The target is a protein containing a pyridoxamine 5'-phosphate oxidase N-terminal domain. Its binding site spans helices, strands and loops, mixing hydrophobic side chains with charged ones.

Target sequence: MMTMKMNVEIQDMINENIVHLATTSNDGKPNVVPVGGIRAMSESELLIVDVLFDKTKRNLLENPNVAIAVEVLGKGAPRGYQLKGRATIFTSGEIFEEAEKMVERMAEEMRKRGSGHHPSLTVKSAVHIDVEEIYSTVRQKKEN

The starting binder is a nanobody: EVQLVESGGGLVQAGGSLRLSCVASGITNGLLLMAWYRQPPGNERDWVATIAGFFTFYADSVKGRFTVSRDNAKNTLYLQMNSLEPEDTATYYCWDFLRDIWGQGTLVTVSS

The two are predicted to dock like this:
Amino acid sequence: MMTMKMNVEIQDMINENIVHLATTSNDGKPNVVPVGGIRAMSESELLIVDVLFDKTKRNLLENPNVAIAVEVLGKGAPRGYQLKGRATIFTSGEIFEEAEKMVERMAEEMRKRGSGHHPSLTVKSAVHIDVEEIYSTVRQKKEN
Amino acid sequence: EVQLVESGGGLVQAGGSLRLSCVASGITNGLLLMAWYRQPPGNERDWVATIAGFFTFYADSVKGRFTVSRDNAKNTLYLQMNSLEPEDTATYYCWDFLRDIWGQGTLVTVSS
Repeated sequence: MMTMKMNVEIQDMINENIVHLATTSNDGKPNVVPVGGIRAMSESELLIVDVLFDKTKRNLLENPNVAIAVEVLGKGAPRGYQLKGRATIFTSGEIFEEAEKMVERMAEEMRKRGSGHHPSLTVKSAVHIDVEEIYSTVRQKKEN
Repeated sequence: EVQLVESGGGLVQAGGSLRLSCVASGITNGLLLMAWYRQPPGNERDWVATIAGFFTFYADSVKGRFTVSRDNAKNTLYLQMNSLEPEDTATYYCWDFLRDIWGQGTLVTVSS
């Protein structure tokens, strides 16, 4: 089933799990990276923090089309979704400031867990994704 | 259930090396945001090293001597500890940021 909005389950999966981000060059060369610095901003918007993107960033500069895969496997029925959309890169403004807040929160959580000067990461850009389609990627097994 | 299990601790003479492992079970999508902490006997827990994506960060006291790494195919986080000093004696813990879970710890004792 295809939809354009993330329900609460999908938003929680995005916020609580490592996801995989797929990008492509204009000549069709794909790249896939794991991403932990991601948050659902609304039913149709995702924000990814770019701290160390290289090939992913090069792809996004020429081709805004992206896909995100998120899965949870474990007790109960497996769940998985692919989200497709278009990315916009921000280096200033409110969206960029939200990415900076995400990184600072990570550093604060690290400092709460032990003494020491855990540095904050420097955000290079914020990758905002307008989600255009969502579908389940995991078939439910037939009951025996 | 997601669990972290540290291993590789032991007794070592000053100047020696150890490699700690932190094996994650119940995780299917890798170890992206992880950290090592240590608690010296009778003292507060200290931050040691963090791996966040491709970035690594180190406490000043271990910089140049310790290296954090991961093998996502094995769901394992490593801490390579070289040039060990008696002040490195502690129980070492791995911590998963996204899941907020800890391992049980592994004891490292560095004798002079």

Structures and outcomes alike are computed, so every verdict on binding is a prediction rather than a measurement. Numbering runs sequentially along each chain, without an antibody scheme. Each variant makes replacements in the incumbent, the best binder so far, and is compared with it.

What follows from changing glycine 30 to alanine and phenylalanine 57 to tyrosine? Predicted affinity is about the same, and the incumbent stays. In CDR2, Tyr57 keeps the ring's packing against target His118, Pro119 and Leu121, so the added hydroxyl seems tolerated. In CDR1, Ala30 gives up only a marginal contact with target Ile18.

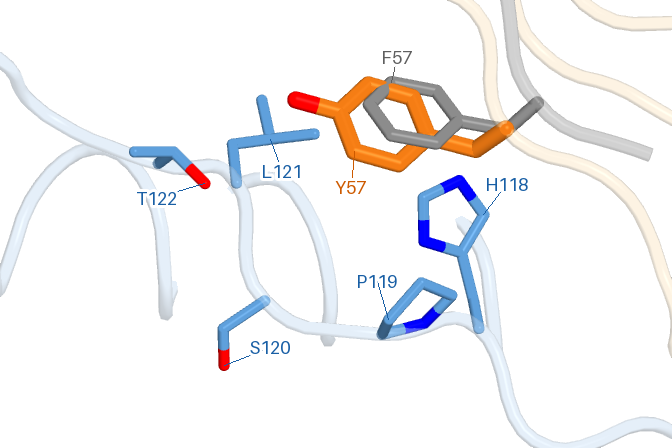
Phenylalanine 57 to tyrosine, with the old side chain gray, the new one orange, and target residues including His118, Pro119 and Leu121 blue. These views use one predicted model apiece and draw its polar contacts as dashes; some don't hold up in repeat predictions, and the text doesn't count them.

What about threonine 50 to asparagine, phenylalanine 55 to lysine, phenylalanine 57 to tryptophan and phenylalanine 97 to valine? Predicted affinity decreases sharply, and no reliable complex emerges. Thr50 had hydrogen-bonded to target His118, while Phe55 lay against target Val51, Leu52 and Leu121. Lysine probably suits that hydrophobic patch poorly, though any of the four could contribute.

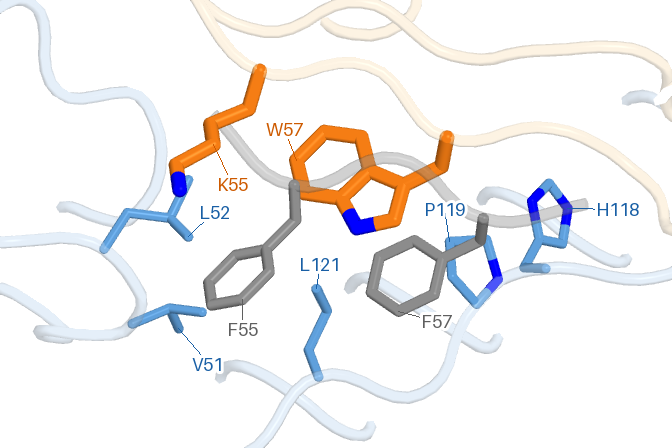
Phenylalanine 57 to tryptophan and phenylalanine 55 to lysine, near target Val51, Leu52, His118, Pro119 and Leu121.

How do asparagine 29 to methionine and phenylalanine 97 to isoleucine fare? The variant comes out far behind in the prediction, its placement uncertain. Methionine cannot reproduce Asn29's hydrogen bond to the backbone of target Ile18. Isoleucine may also cover target Met106, Glu109 and Met110 less well than CDR3's flat Phe97 ring.

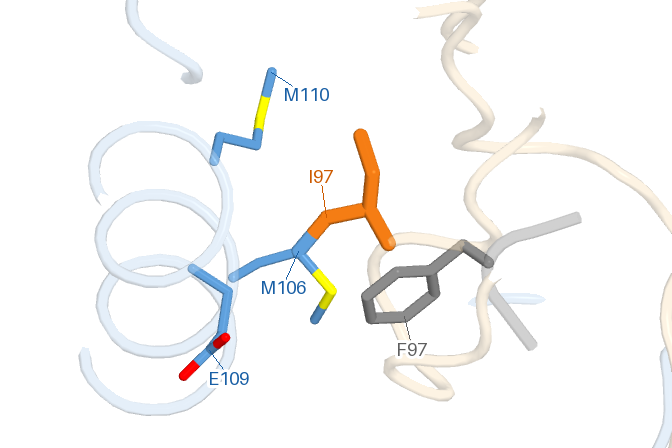
Phenylalanine 97 to isoleucine, beside target Met106, Glu109 and Met110.

What comes of threonine 28 to phenylalanine, leucine 32 to phenylalanine, phenylalanine 54 to valine and phenylalanine 57 to tryptophan? Predicted affinity hardly changes, so the incumbent remains. Positions 28 and 54 now only graze target Leu73 and Leu52, respectively. Phe32 keeps target Ile18 and Gly36 but loses Pro34 and Val35, while Trp57 preserves its predecessor's contacts. These positions appear to have some latitude.

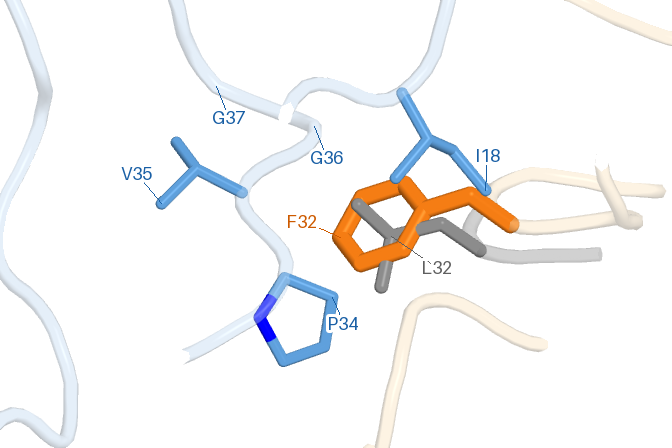
Leucine 32 to phenylalanine, near target Ile18, Pro34, Val35 and Gly36.

What happens with alanine 35 to arginine and phenylalanine 97 to leucine? Predicted affinity is much lower, with no dependable binding geometry. Both original residues packed against target Met110. A long, charged arginine may not fit where alanine did, and leucine removes the aromatic face.

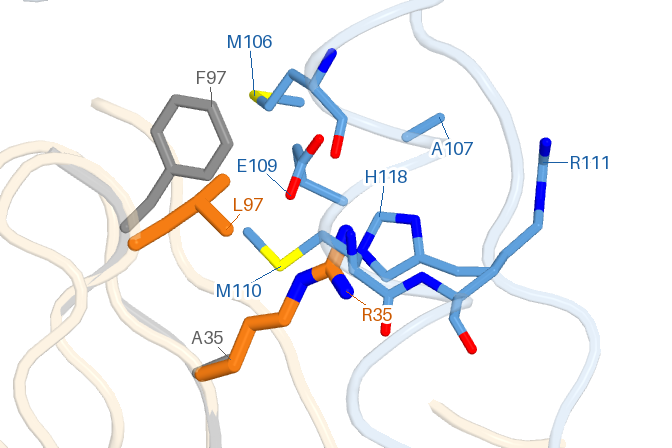
Phenylalanine 97 to leucine and alanine 35 to arginine, overlaid near target Met106, Glu109 and Met110.

Do leucine 31 to isoleucine and leucine 32 to methionine make a difference? The variant comes out level in the prediction and is not kept. Position 31 has no lasting target contact either way. Met32 retains target Ile18 and Pro34, and losing Val35 and Gly36 apparently costs little.

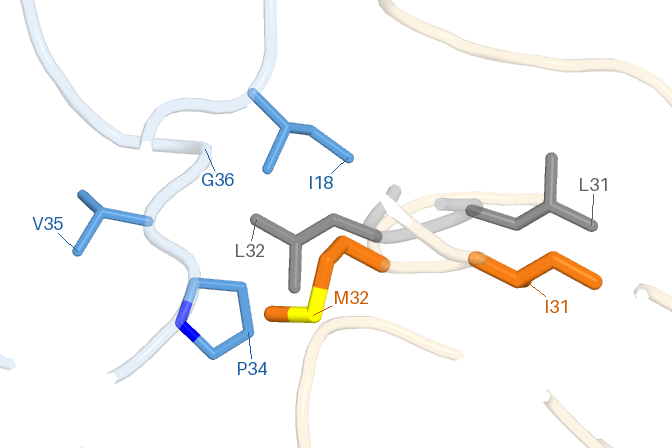
Leucine 32 to methionine and leucine 31 to isoleucine, with target Ile18, Pro34, Val35 and Gly36.

Where do leucine 33 to isoleucine and aspartate 100 to glutamate lead? Predicted affinity decreases greatly, and the complex cannot be modelled with confidence. Leu33 had rested on target Met106, and Asp100 formed a salt bridge with target Arg113. Both replacements preserve chemical character, so altered branching or reach may be responsible.

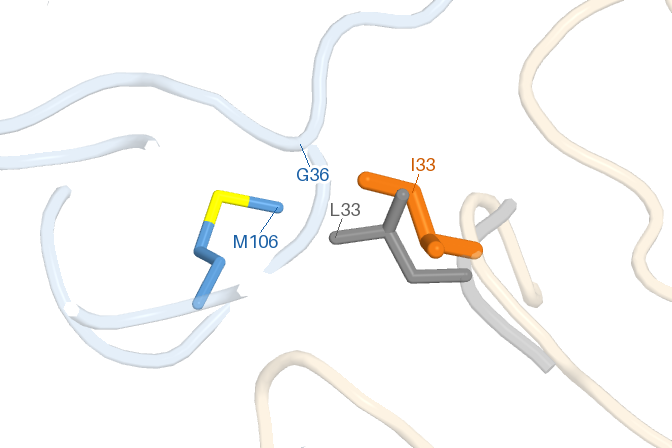
Leucine 33 to isoleucine, near target Gly36 and Met106.

What if leucine 32 to methionine accompanies phenylalanine 57 to aspartate? The variant falls far behind in the prediction, without a settled pose. Met32 was tolerated earlier, so suspicion falls on Asp57, a small charged group replacing the ring against target His118, Pro119 and Leu121.

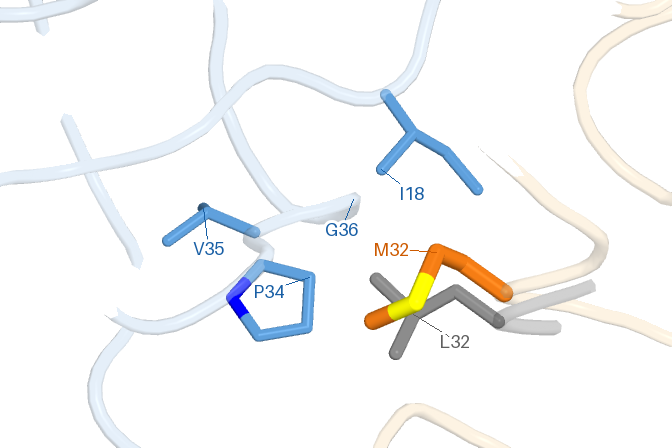
Leucine 32 to methionine, beside target Ile18, Pro34, Val35 and Gly36.

What is the effect of asparagine 29 to serine and leucine 98 to asparagine? Predicted affinity increases, and this variant becomes the incumbent. Ser29 gives up the hydrogen bond to target Ile18 and only brushes Glu16 and Arg79. In CDR3, position 98 shifts from target Ile18 to Glu16, plausibly a good neighbour for a polar amide. The contacts do not clearly explain the gain.

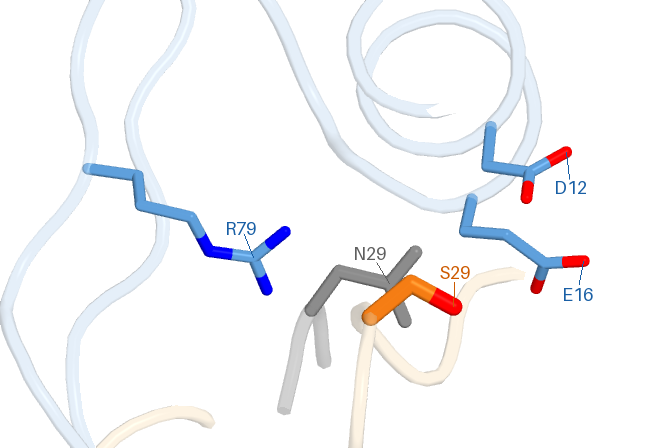
Asparagine 29 to serine, with the old binder overlaid on the new pose, near target Asp12, Glu16 and Arg79.

How does the prediction respond to leucine 32 to aspartate, leucine 33 to asparagine, glycine 53 to leucine and phenylalanine 97 to tyrosine? The variant comes out ahead in the prediction, and all four carry forward. Leu53 packs against target Gly36, where glycine had only skimmed Ile18. Asp32 narrows its contacts to target Ile18, Asn33 stays on Met106, and Tyr97 holds Met106 and Glu109. The binder's Arg99 also reaches target Glu16. Added packing at 53 may help, but no replacement is isolated.

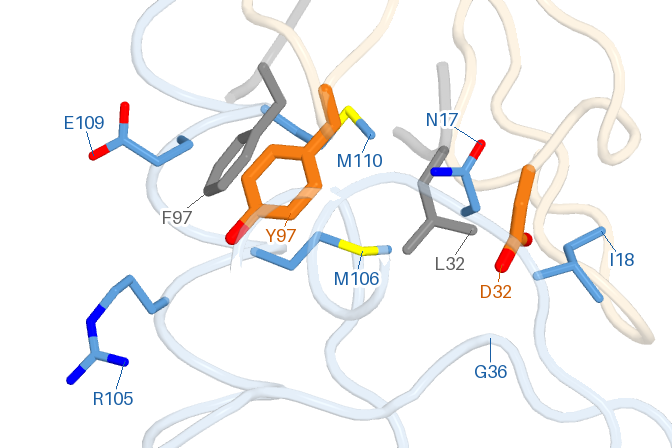
Phenylalanine 97 to tyrosine and leucine 32 to aspartate, with target residues including Ile18, Met106 and Glu109.

What results from serine 29 to tyrosine and aspartate 100 to serine? Predicted affinity is far lower, with no trustworthy pose. In the incumbent, Ser29 now hydrogen-bonds to target Asn17, where tyrosine may be too bulky. Ser100 lacks the charge to pair with target Arg113.

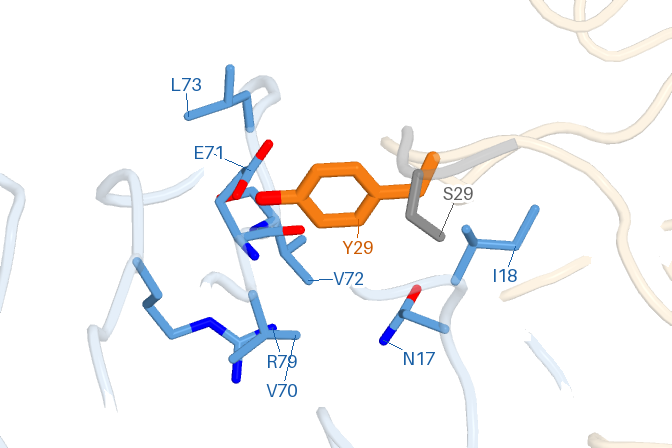
Serine 29 to tyrosine, overlaid near target Asn17, Ile18, Leu73 and Arg79.

What do threonine 28 to aspartate and phenylalanine 55 to methionine do? Predicted affinity decreases steeply, leaving the binder's position unresolved. Thr28 had packed on target Leu73 and hydrogen-bonded to its backbone, and a charge may be unwelcome there. Flexible methionine may also fill the target's Val51, Leu52 and Leu121 patch less well than a ring.

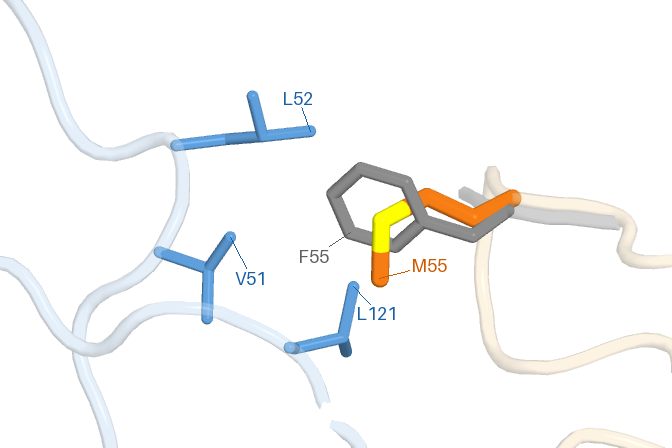
Phenylalanine 55 to methionine, overlaid beside target Val51, Leu52 and Leu121.

How do serine 29 to leucine, phenylalanine 57 to tyrosine, tyrosine 97 to phenylalanine and aspartate 100 to serine combine? The variant is far behind in the prediction and has no convincing pose. Tyr57 and Phe97 were both accommodated earlier. The likelier causes are therefore the loss of side chains able to hydrogen-bond with target Asn17 and form the Arg113 salt bridge.

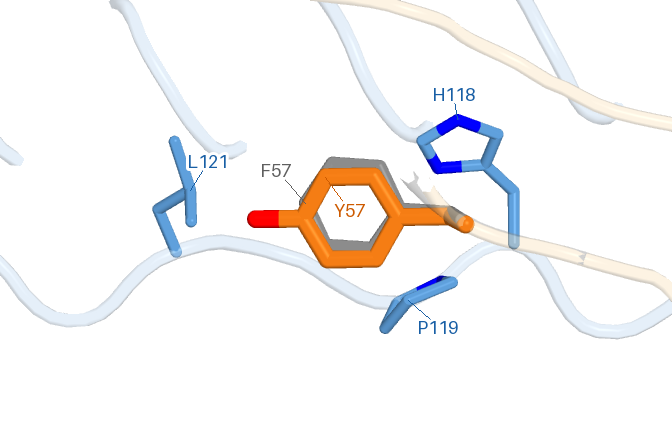
Phenylalanine 57 to tyrosine, overlaid beside target His118, Pro119 and Leu121.

And leucine 53 to threonine, phenylalanine 54 to tryptophan, tyrosine 97 to arginine and aspartate 100 to threonine? Predicted affinity is much lower, and no firm arrangement is found. Leu53 and Phe54 had packed on target Gly36 and Pro34. The CDR3 replacements remove both the ring against target Met106 and the charge facing Arg113, either of which might matter.

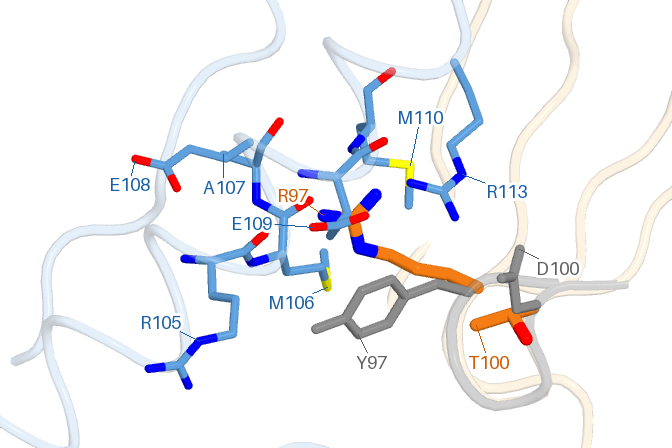
Tyrosine 97 to arginine and aspartate 100 to threonine, overlaid near target Met106, Glu109, Met110 and Arg113.

What about serine 29 to asparagine with phenylalanine 57 to glutamine? Predicted affinity decreases markedly, and the binder adopts a different pose. Position 29 moves from target Asn17 to Leu52, while position 57 leaves His118, Pro119 and Leu121 for Ile18. The starting design accommodated Asn29, so the lost ring is the likelier cause.

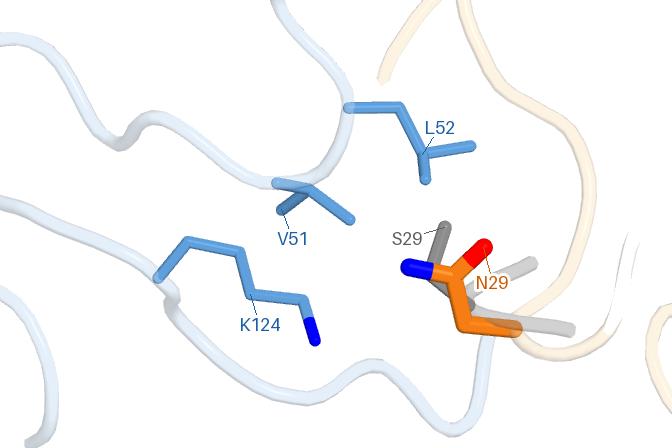
Serine 29 to asparagine, with the old binder overlaid on the new pose, near target Val51, Leu52 and Lys124.

What follows from alanine 52 to methionine and phenylalanine 54 to tyrosine? Predicted affinity is higher, giving a new incumbent. The binder's Met52 reaches target Met106, whereas alanine made no steady contact. Phe54 had packed on target Pro34; Tyr54 hydrogen-bonds to that residue's backbone and packs on target Leu52. Both the added hydrophobic reach and the hydroxyl plausibly contribute.

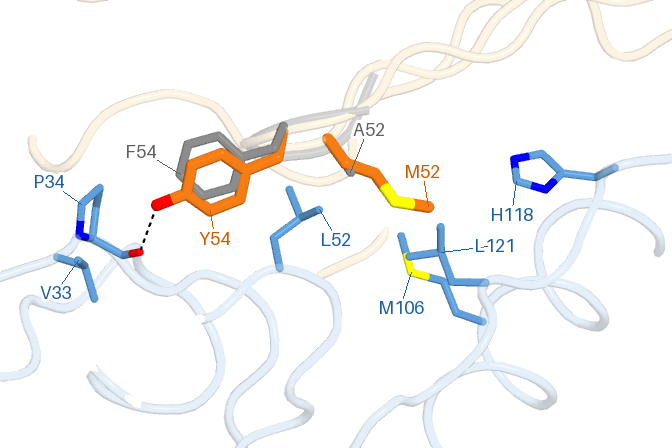
Phenylalanine 54 to tyrosine and alanine 52 to methionine, with target residues including Pro34, Leu52 and Met106.

How do serine 29 to threonine and threonine 50 to isoleucine compare? The variant comes out far behind in the prediction, with its docking in doubt. Isoleucine lacks a hydroxyl for the hydrogen bond to target His118. Thr29 keeps one, though its extra methyl may crowd target Asn17.

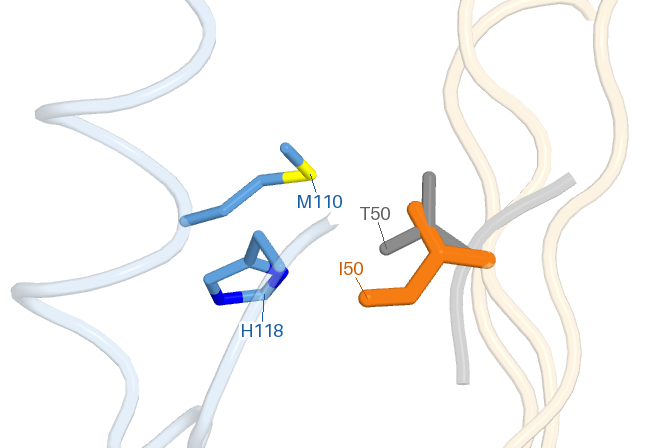
Threonine 50 to isoleucine, near target Met110 and His118.

What happens with methionine 52 to phenylalanine and leucine 53 to glycine? Predicted affinity is far lower. Phe52 keeps target Met106 and adds Leu121, but Gly53 loses the packing that leucine now makes on target Ile18, Pro34 and Val35. Tyr54's hydrogen bond, Ser29's packing on target Asn17 and Asn33's on Met106 also disappear. A bulkier ring beside a more flexible glycine may rearrange CDR2.

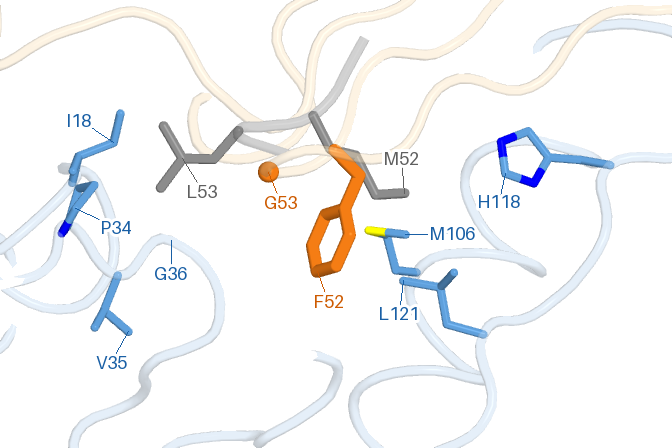
Methionine 52 to phenylalanine and leucine 53 to glycine, with target residues including Ile18, Pro34, Val35, Met106 and Leu121.

The best design overall carries Ser29, Asp32, Asn33, Met52, Leu53, Tyr54, Tyr97 and Asn98. Its modelled interface is confident, and its predicted affinity is far higher than the starting binder's.

Final sequence: EVQLVESGGGLVQAGGSLRLSCVASGITSGLDNMAWYRQPPGNERDWVATIMLYFTFYADSVKGRFTVSRDNAKNTLYLQMNSLEPEDTATYYCWDYNRDIWGQGTLVTVSS

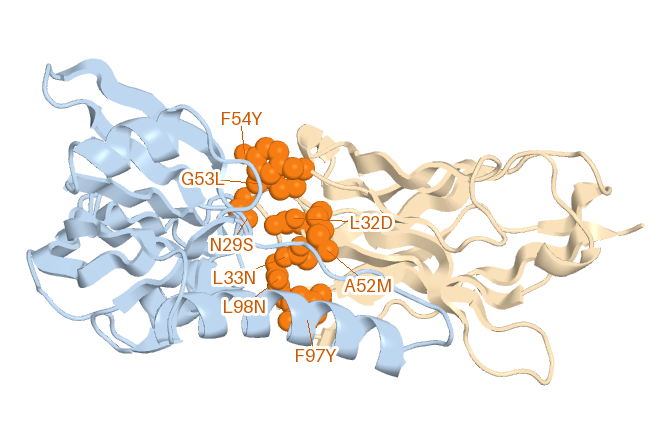
The final complex, with the target pale blue, the binder pale orange, and side chains that differ from the start as orange spheres.

For this target, the predictions favor aromatic rings at binder positions 55 and 57, covering the target's Val51, Leu52 and His118 to Leu121 region, and at 97, against the Met106 helix. They favor methionine at 52, leucine at 53 and a hydrogen-bonding tyrosine at 54, along with small Ala35 against target Met110.

The favored polar partners are Thr28 for target Leu73's backbone, Ser29 for Asn17, Thr50 for His118, Asn98 and Arg99 for Glu16, and Asp100 for Arg113. Binder Tyr37, Arg45, Trp47, Trp95 and Trp102 grip the target from Glu109 to His118, though none was varied. Position 32 appears permissive.

The predictions argue against losing the rings at 55, 57 or 97, adding bulk at 29 or 35, and replacing Thr50 or Asp100. Because replacements always came in groups, each of these preferences remains an inference.